Mutating a minibinder against the C2 domain of extended synaptotagmin-1

The target is a C2 domain of rat extended synaptotagmin-1.

Target sequence: DAEKLDQVLQWNRGITSRPEPPSAAILVVYLDRAQDLPLKKGNKEPNPMVQLSVQDVTQESKATYSTNCPVWEEAFRFFLQDPRSQELDVQVKDDSRALTLGALTLPLARLLTASELTLDQWFQLSS

Starting binder sequence: MREGESIEEVIRRMRRRRRERARSAPPGRAAYINLDLERLLSRKALEEFREKEPEQFERFVAAQ

Folding the sequences together gives this model.
């Protein structure tokens, strides 16, 4: 374990034989809440949860129940090889996973030009 | 960026600021998300990442 930590630090600092190490980063995502999610068939309120993905890594929030304005207040970490070319995919789904309630794809390069490497805002969701 | 901040500390900080976020909601379907990028990796940050997200850490190491 300690050897793996040292290896990642060496890659990030460029002191290994890997040619292009300094792009690695850690992304911290704080998932606060959503609003105006669509109702299900029959005007039933959904049970929202969120799948967050970067490349082949997916992490999930807990489900909320019977609400179109859920509150999660959860945080997640992703290890990024290169934020210049990676994206965060946000899928708000009903707990069944069969119904998408909203989606967002966010190029992580936007963080590289953001003040303090932070984006802290409402994001519109697509269908 | 708050160097060395744990996930629990992130949640605590963001909960403290919740009132400000709620007043700016746009019309339509939306989600409030804070994204924070740590480019200067430290041993402390990596140790916490490995502890809390061991599968992701192992995937990154394996993909190198």
């Amino acid at each position: 374990d300690a050897e793996k930590l040292d290896q990642v630090l060496q890659w990030n600092r460029g002191i290994t034989s890997r040619p292009e190490p300094p792009s690695a980063a850690i992304l911290v995502v704080y998932l606060d809440r959503a609003q105006d999610l669509p109702l299900k068939k029959g005007n039933k309120e959904p049970n929202p949860m969120v799948q967050l993905s970067v490349q082949d890594v997916t992490q999930e929030s807990k489900a909320t129940y019977s609400t179109n304005c859920p509150v999660w207040e959860e945080a997640f970490r992703f290890f990024l090889q290169d934020p210049r070319s990676q994206e965060l995919d946000v899928q708000v789904k009903d707990d069944s996973r069969a119904l998408t309630l909203g989606a967002l794809t966010l190029p992580l390069a936007r963080l590289l030009t953001a003040s303090e490497l932070t984006l802290d805002q409402w994001f519109q969701l697509s269908s | 960026m708050r160097e060395g901040e744990s996930i629990e500390e992130v949640i605590r900080r963001m909960r403290r600021r919740r009132r400000e976020r709620a007043r700016s909601a746009p019309p339509g379907r939306a989600a409030y998300i804070n994204l924070d990028l740590e480019r200067l990796l430290s041993r402390k940050a990596l140790e916490e990442f490995r502890e809390k997200e061991p599968e992701q850490f192992e995937r990154f190491v394996a993909a190198q």

All structures and changes in binding described here are computed predictions, not measurements.

Trial 1 makes two mutations in the starting binder, I7W and G28L. I7 rests against target A75, F76 and R77, while G28 only grazes target Q35 and D36. My guess is that the pair weakens predicted binding. W7 trades its old neighbors for target V28, and L28 meets target D36. The indole may fit poorly where isoleucine sat, though either mutation could be responsible.

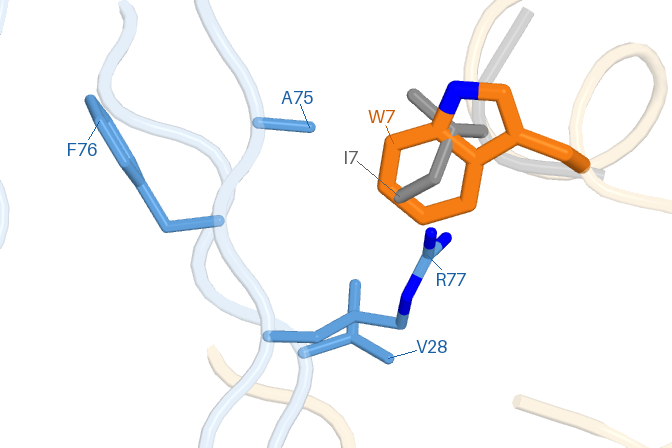
I7W near target V28, A75, F76 and R77, with the old side chain gray, the new one orange and target residues blue. Throughout, dashed lines are the polar contacts of just the one model drawn; the text goes by what most predictions agree on, which may be fewer bonds.

Trial 2 pairs V10W with L46E. V10 touches target V28 and Y30, and L46 touches target V8, L9 and F79. After these mutations, the binder is predicted to roughly match the starting design in affinity. W10 keeps the same partners, but E46 has no steady contact. The contacts do not explain why that loss is tolerated, and the starting design remains the current lead.

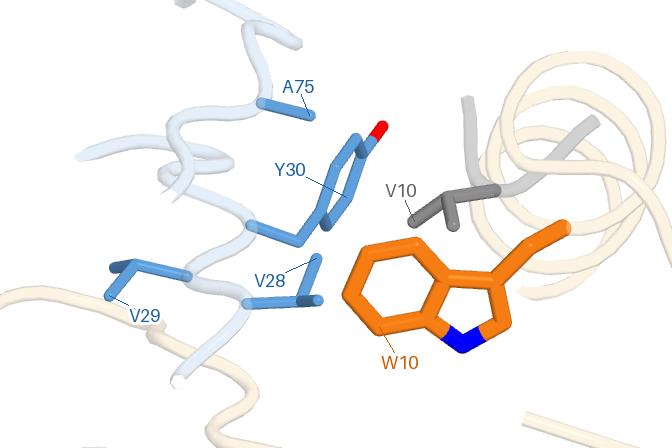
V10W beside target V28, V29, Y30 and A75.

Trial 3 is L37S, at the end of the binder's strand. L37 sits among target A25, L27, P83, L111 and L112, and its backbone pairs with target L117. In this model, L37S appears to leave the binder better at binding, and it becomes the current lead. The pose shifts, with S37 still touching target L111 but now pairing with L119. A smaller side chain may let the strand settle more easily between the target's strands.

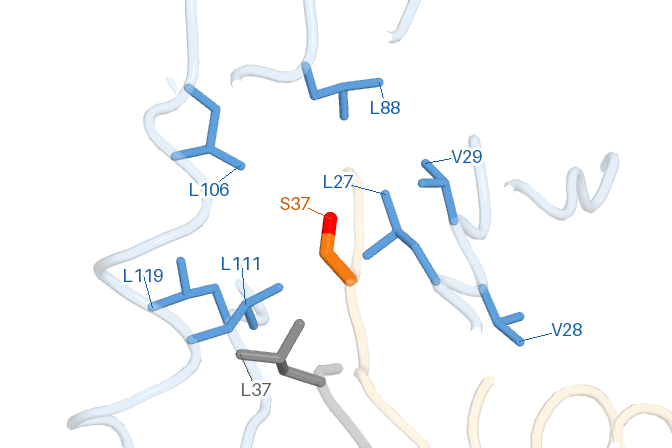
L37S among target L27, V29, L111 and L119.

Trial 4 tries E38R on this new lead. E38, just past the strand, touches target T118 and shares backbone hydrogen bonding with V28. There is reason to expect that E38R makes binding neither much stronger nor much weaker, and it is not kept. In a shifted pose, R38 pairs with target I26. Backbone bonding needs no particular charge, which may explain the tolerance.

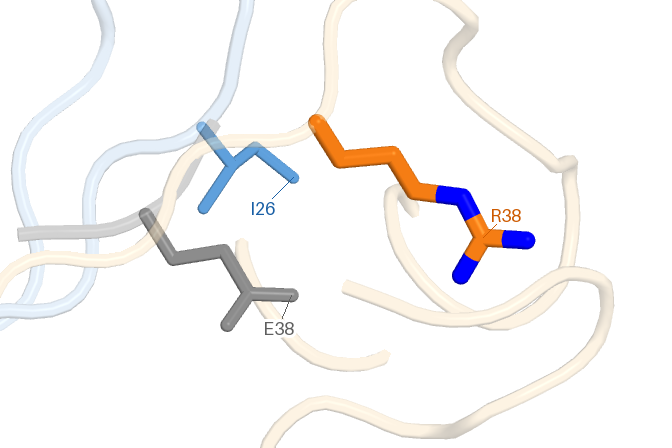
E38R next to target I26.

Trial 5 combines L46V and Q56V. L46 lies against target V8, L9 and I26, while Q56 touches target V57 and hydrogen-bonds to the backbone of R77 and F79. From what the model says, the pair likely diminishes binding greatly. The pose moves, V46 touches target L5 and L9, and V56 has no steady partner. Valine cannot replace glutamine's side-chain hydrogen bonds, a plausible cause, although shortening residue 46 may contribute.

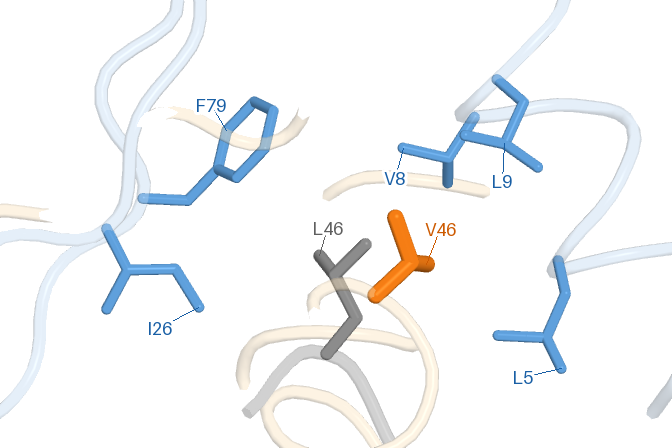
L46V with target L5, V8, L9, I26 and F79.

Trial 6 is S37W. The serine touches target L111 and pairs with the backbone of L119. I'd call S37W a predicted loser for binding. The pose shifts, and W37 reaches target A25, L27, L80, P83, L111, L112 and L117. Both leucine and tryptophan touch more of this hydrophobic patch than serine yet fare worse, suggesting that bulk here compromises the fit elsewhere.

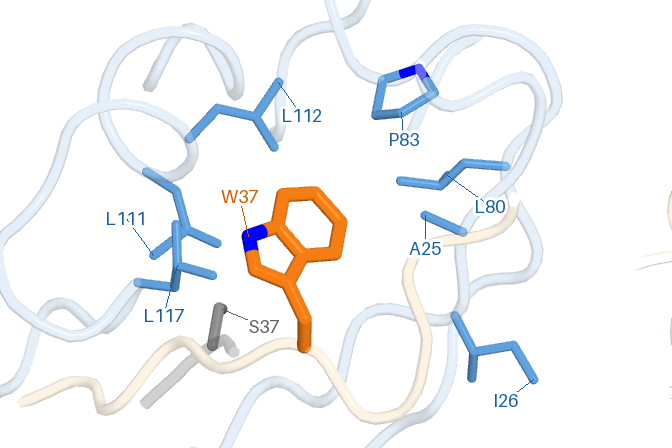
S37W among target A25, L80, P83, L111, L112 and L117.

Trial 7 makes I7Y and Q64E. I7 now contacts target I26, V28 and R77, and the terminal Q64 has no steady partner. My guess is that the pair sharply weakens predicted binding. In a changed pose, Y7 loses target I26, while E64 gains target W11 and a salt bridge to target R18. As in the first trial, an aromatic residue at position 7 may be too bulky, but neither trial isolates it.

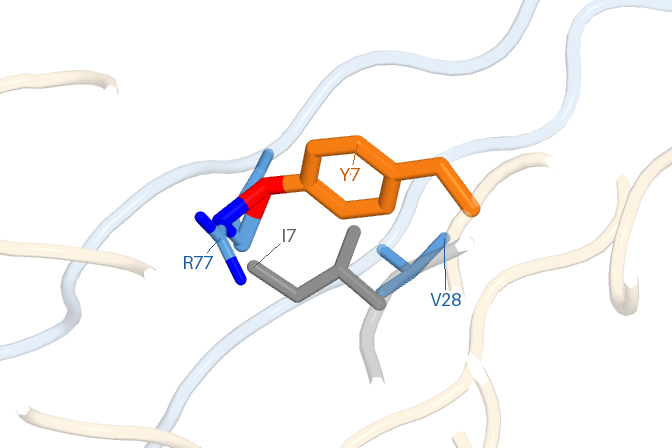
I7Y beside target V28 and R77.

Trial 8 is R43D, in the binder's third helix. R43 forms a salt bridge with target D6 and leans on L9. After R43D, the binder is expected to show a large loss in affinity relative to the current lead. D43 keeps target L9 and bridges to target R13 as the pose shifts. Repulsion from target D6 may displace the helix, at a cost the new salt bridge does not repay.

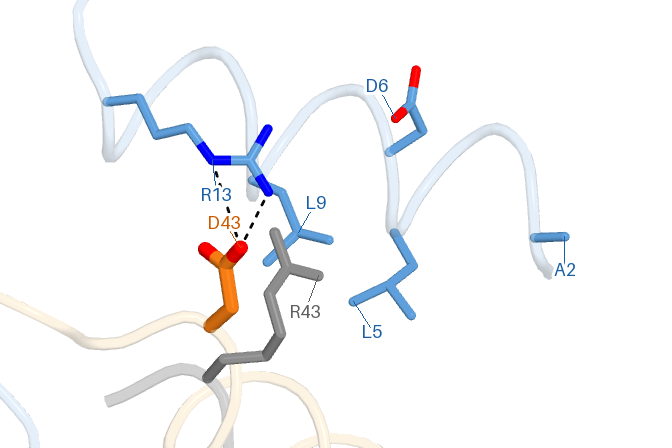
R43D near target L5, D6, L9 and R13.

Trial 9 makes S42D in the preceding loop, where serine has no steady target contact. In this model, S42D appears to leave the binder worse at binding. D42 only brushes target L9 and R13, and the pose changes. These faint contacts offer no clear explanation.

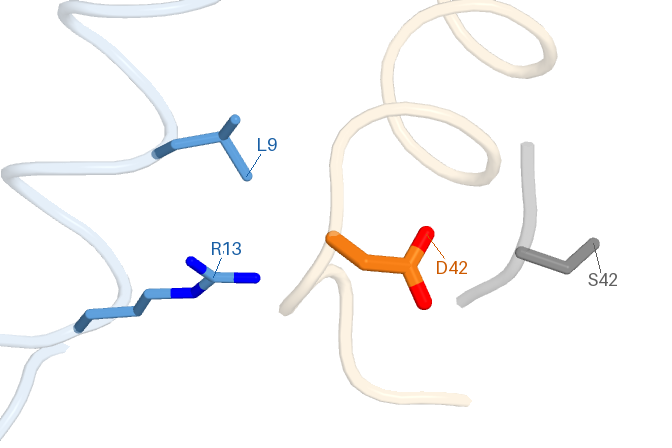
S42D near target L9 and R13.

Trial 10 joins A30L with R59K. A30 touches target Q124, and R59 forms a salt bridge with target D56. There is reason to expect that the pair makes binding weaker. K59 preserves the bridge, while L30, in a shifted pose, pairs with target Q35 and contacts W122, F123 and Q124. Leucine might crowd the start of the strand, but its effect cannot be separated from lysine's.

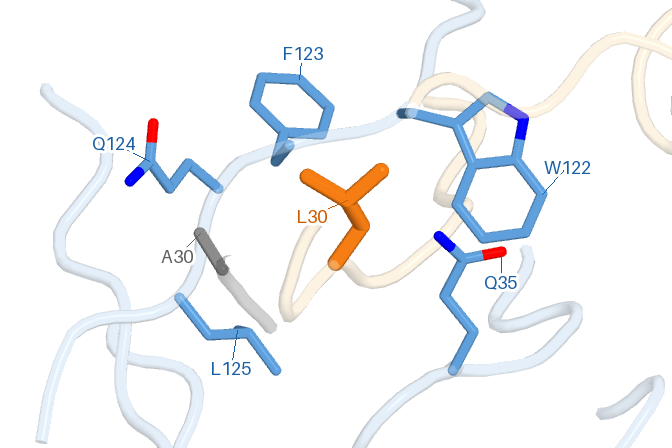
A30L with target Q35, W122, F123 and Q124.

Trial 11 changes two loop residues, with G28E and L41H. G28 grazes target D36, and L41 rests on target L9 and N12. From what the model says, the pair likely reduces binding by a wide margin. The pose shifts, leaving E28 in faint contact with target D36 and Q124, and H41 with target L9, N12 and R13. Losing leucine's nonpolar contact, glycine's flexibility, or both could account for this.

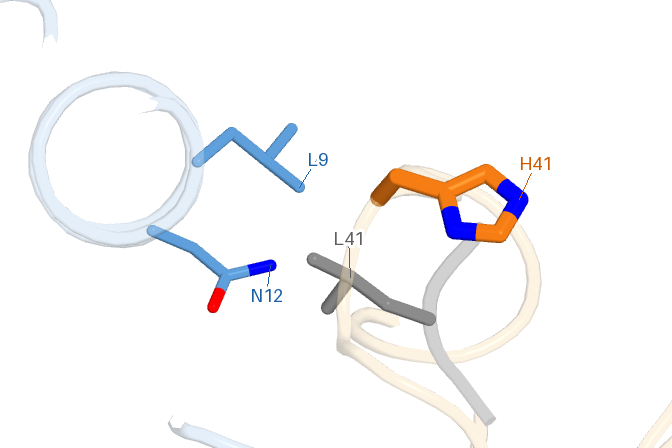
L41H beside target L9 and N12.

Trial 12 is L40R. L40 lies against target I26 and also pairs with its backbone. I'd call L40R about neutral for predicted binding, so it is not carried forward. In the new pose, R40 merely skims target N12. The leucine's contacts seem dispensable, perhaps offset by new ones such as backbone bonds from binder P26 and G28 to target Q35.

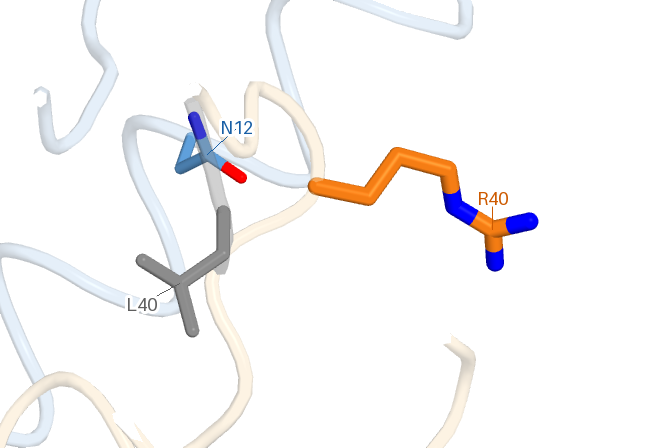
L40R near target N12.

Trial 13 combines A31K and Q56M. A31 sits against target L37 and L125, and Q56 touches target V57 while bonding to the backbone of R77 and F79. My guess is that the pair greatly weakens modelled binding. K31 keeps target L125, loses L37 and bonds to the backbone of L101, while M56 simply touches target F79. Both replacements of Q56 remove its hydrogen bonds and accompany large losses, though here a charge among target leucines may also hurt.

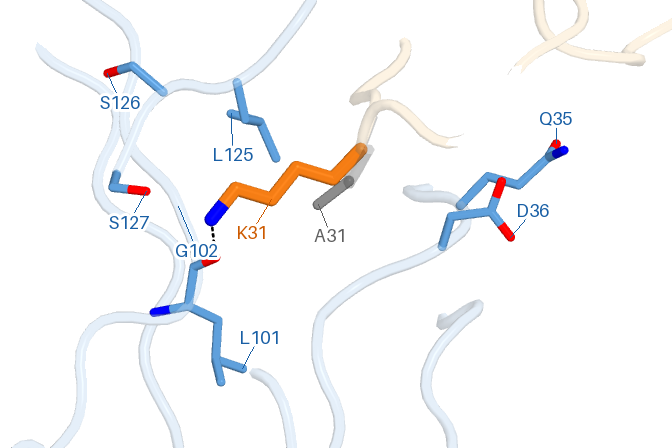
A31K near target Q35, L101, L125 and S127.

Trial 14 is E38H, replacing the glutamate that touches target T118 and pairs with V28. After E38H, the binder is predicted to show near parity in affinity with the current lead, which stays. The pose shifts, and H38 both touches target I26 and pairs with its backbone. As with arginine, the result suggests that the negative charge is unnecessary.

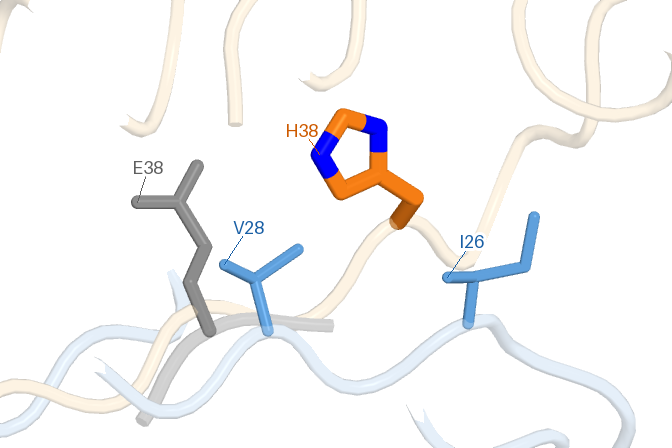
E38H beside target I26 and V28.

Trial 15 tests G28H alone. The glycine makes only glancing contact with target D36. In this model, G28H appears to make the binder worse at binding. H28 adds no new partner, and nearby binder A25 loses its hold on target Q35. Every variant lacking this glycine has fared worse, so the loop may need backbone angles that glycine adopts most easily.

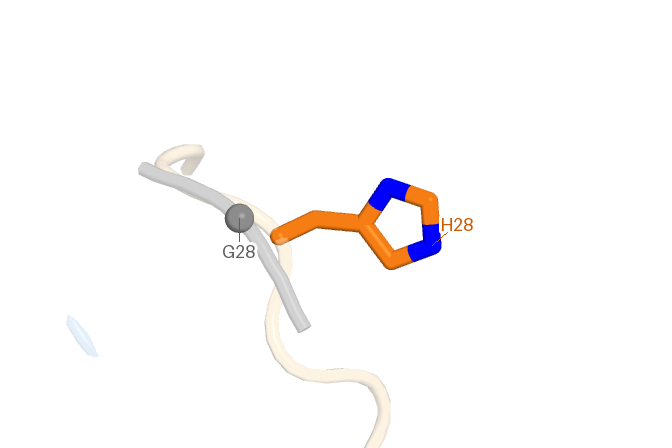
G28H, with no target residue close enough to be drawn.

Trial 16 makes I33Y in the middle of the strand. I33 nestles against target L31, A34 and L125 and pairs with the backbone of F123. There is reason to expect that I33Y weakens binding. The pose changes, and Y33 loses that pairing and only grazes target V29, Y30, L119 and D120. Tyrosine is probably too large or too polar for isoleucine's hydrophobic niche.

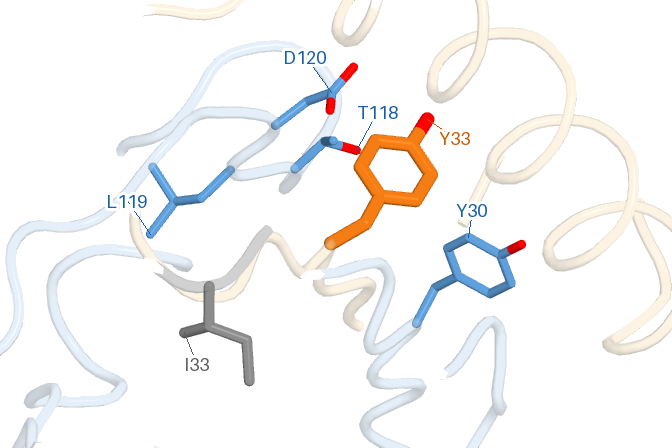
I33Y near target Y30, T118, L119 and D120.

Trial 17 is F49D, in the third helix. F49 covers target I26, R77, F78 and F79. From what the model says, F49D likely diminishes binding severely. D49 holds no steady contact, even with the positive target R77. A short, charged side chain presumably cannot replace a ring on this largely nonpolar surface.

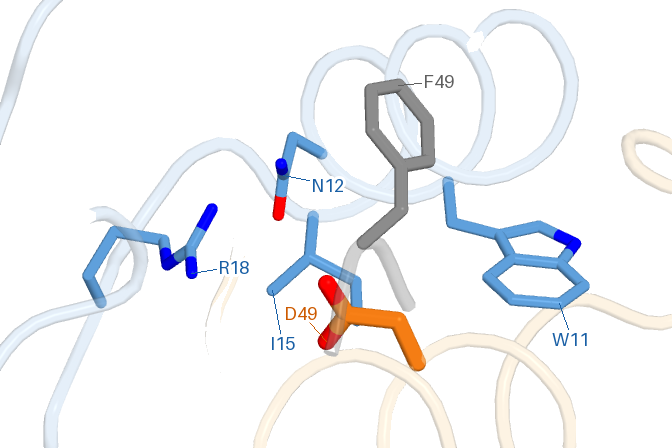
F49D with target W11, N12, I15 and R18.

Trial 18 pairs A30S with E38S. A30 touches target Q124, while E38 touches target T118 and pairs with V28. I'd call the pair a big winner for predicted binding, and it joins L37S in the current lead. S30 pairs with the backbone of target Q35, and S38 bonds to the backbone of target I26 through both its own backbone and its hydroxyl. The strand returns to its starting alignment, and binder R29 regains target P38 and L101. Small polar residues may secure both ends of the strand, but neither mutation can be credited alone.

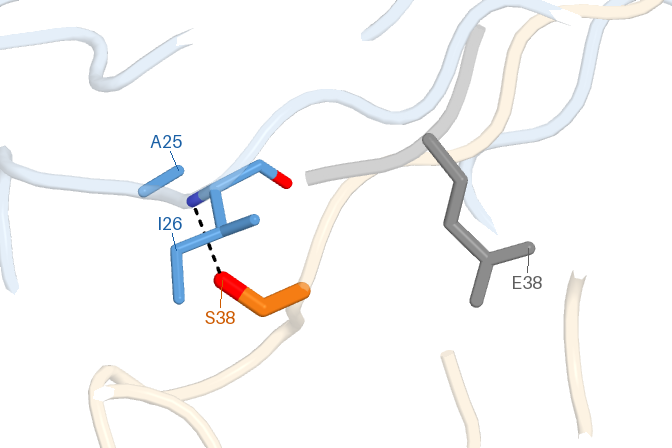
E38S beside target A25 and I26.

Trial 19 makes R15K in the first helix of this lead, where R15 rests on target Y30. My guess is that R15K leaves predicted binding essentially unchanged, and it is not kept. K15 touches the same tyrosine, probably because both side chains offer a long aliphatic stem with a positive tip.

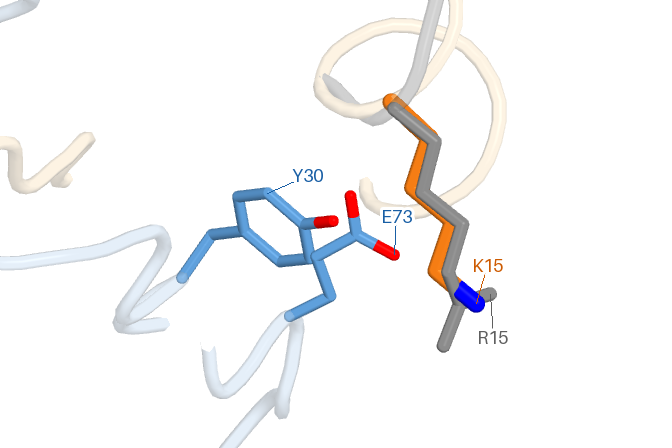
R15K near target Y30 and E73.

The best design overall carries A30S, L37S and E38S, and is predicted to bind far better than the starting binder, with a confidently modelled interface.

Final binder sequence: MREGESIEEVIRRMRRRRRERARSAPPGRSAYINLDSSRLLSRKALEEFREKEPEQFERFVAAQ

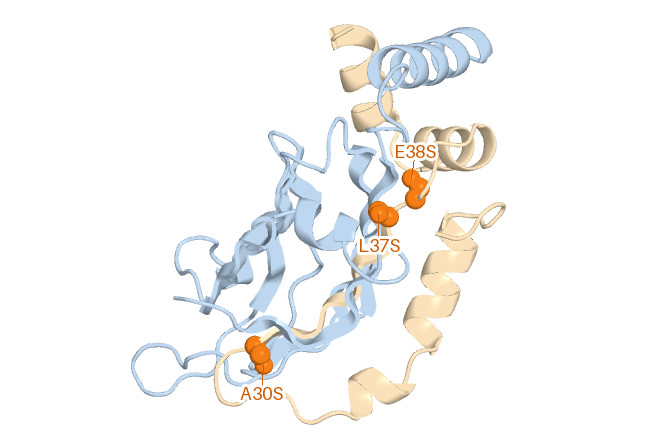
The final complex, with the target pale blue, the binder pale orange and the side chains that differ from the start as orange spheres.

The predictions favor a binder whose residues 30 to 38 pair with target backbone on both sides. Along this stretch, nonpolar A31, I33 and L35 meet hydrophobic target residues such as L125, V90 and L106, and binder Y32 lies against target W122. Serine is favored at position 37, and at 30 and 38 when introduced together, with glycine kept at 28.

Around the strand, the predictions favor keeping aromatic F49 against target I26 and F79, and positive R43 opposite target D6. Less certainly, since the evidence comes from paired mutations, they favor aliphatic I7 and L41 and a hydrogen-bonding Q56. Binder positions 15 and 40 tolerate the substitutions tried. They disfavor bulk at 37, tyrosine at 33 and aspartate at 42, 43 or 49, and they do not reward a side chain simply for touching more of the target.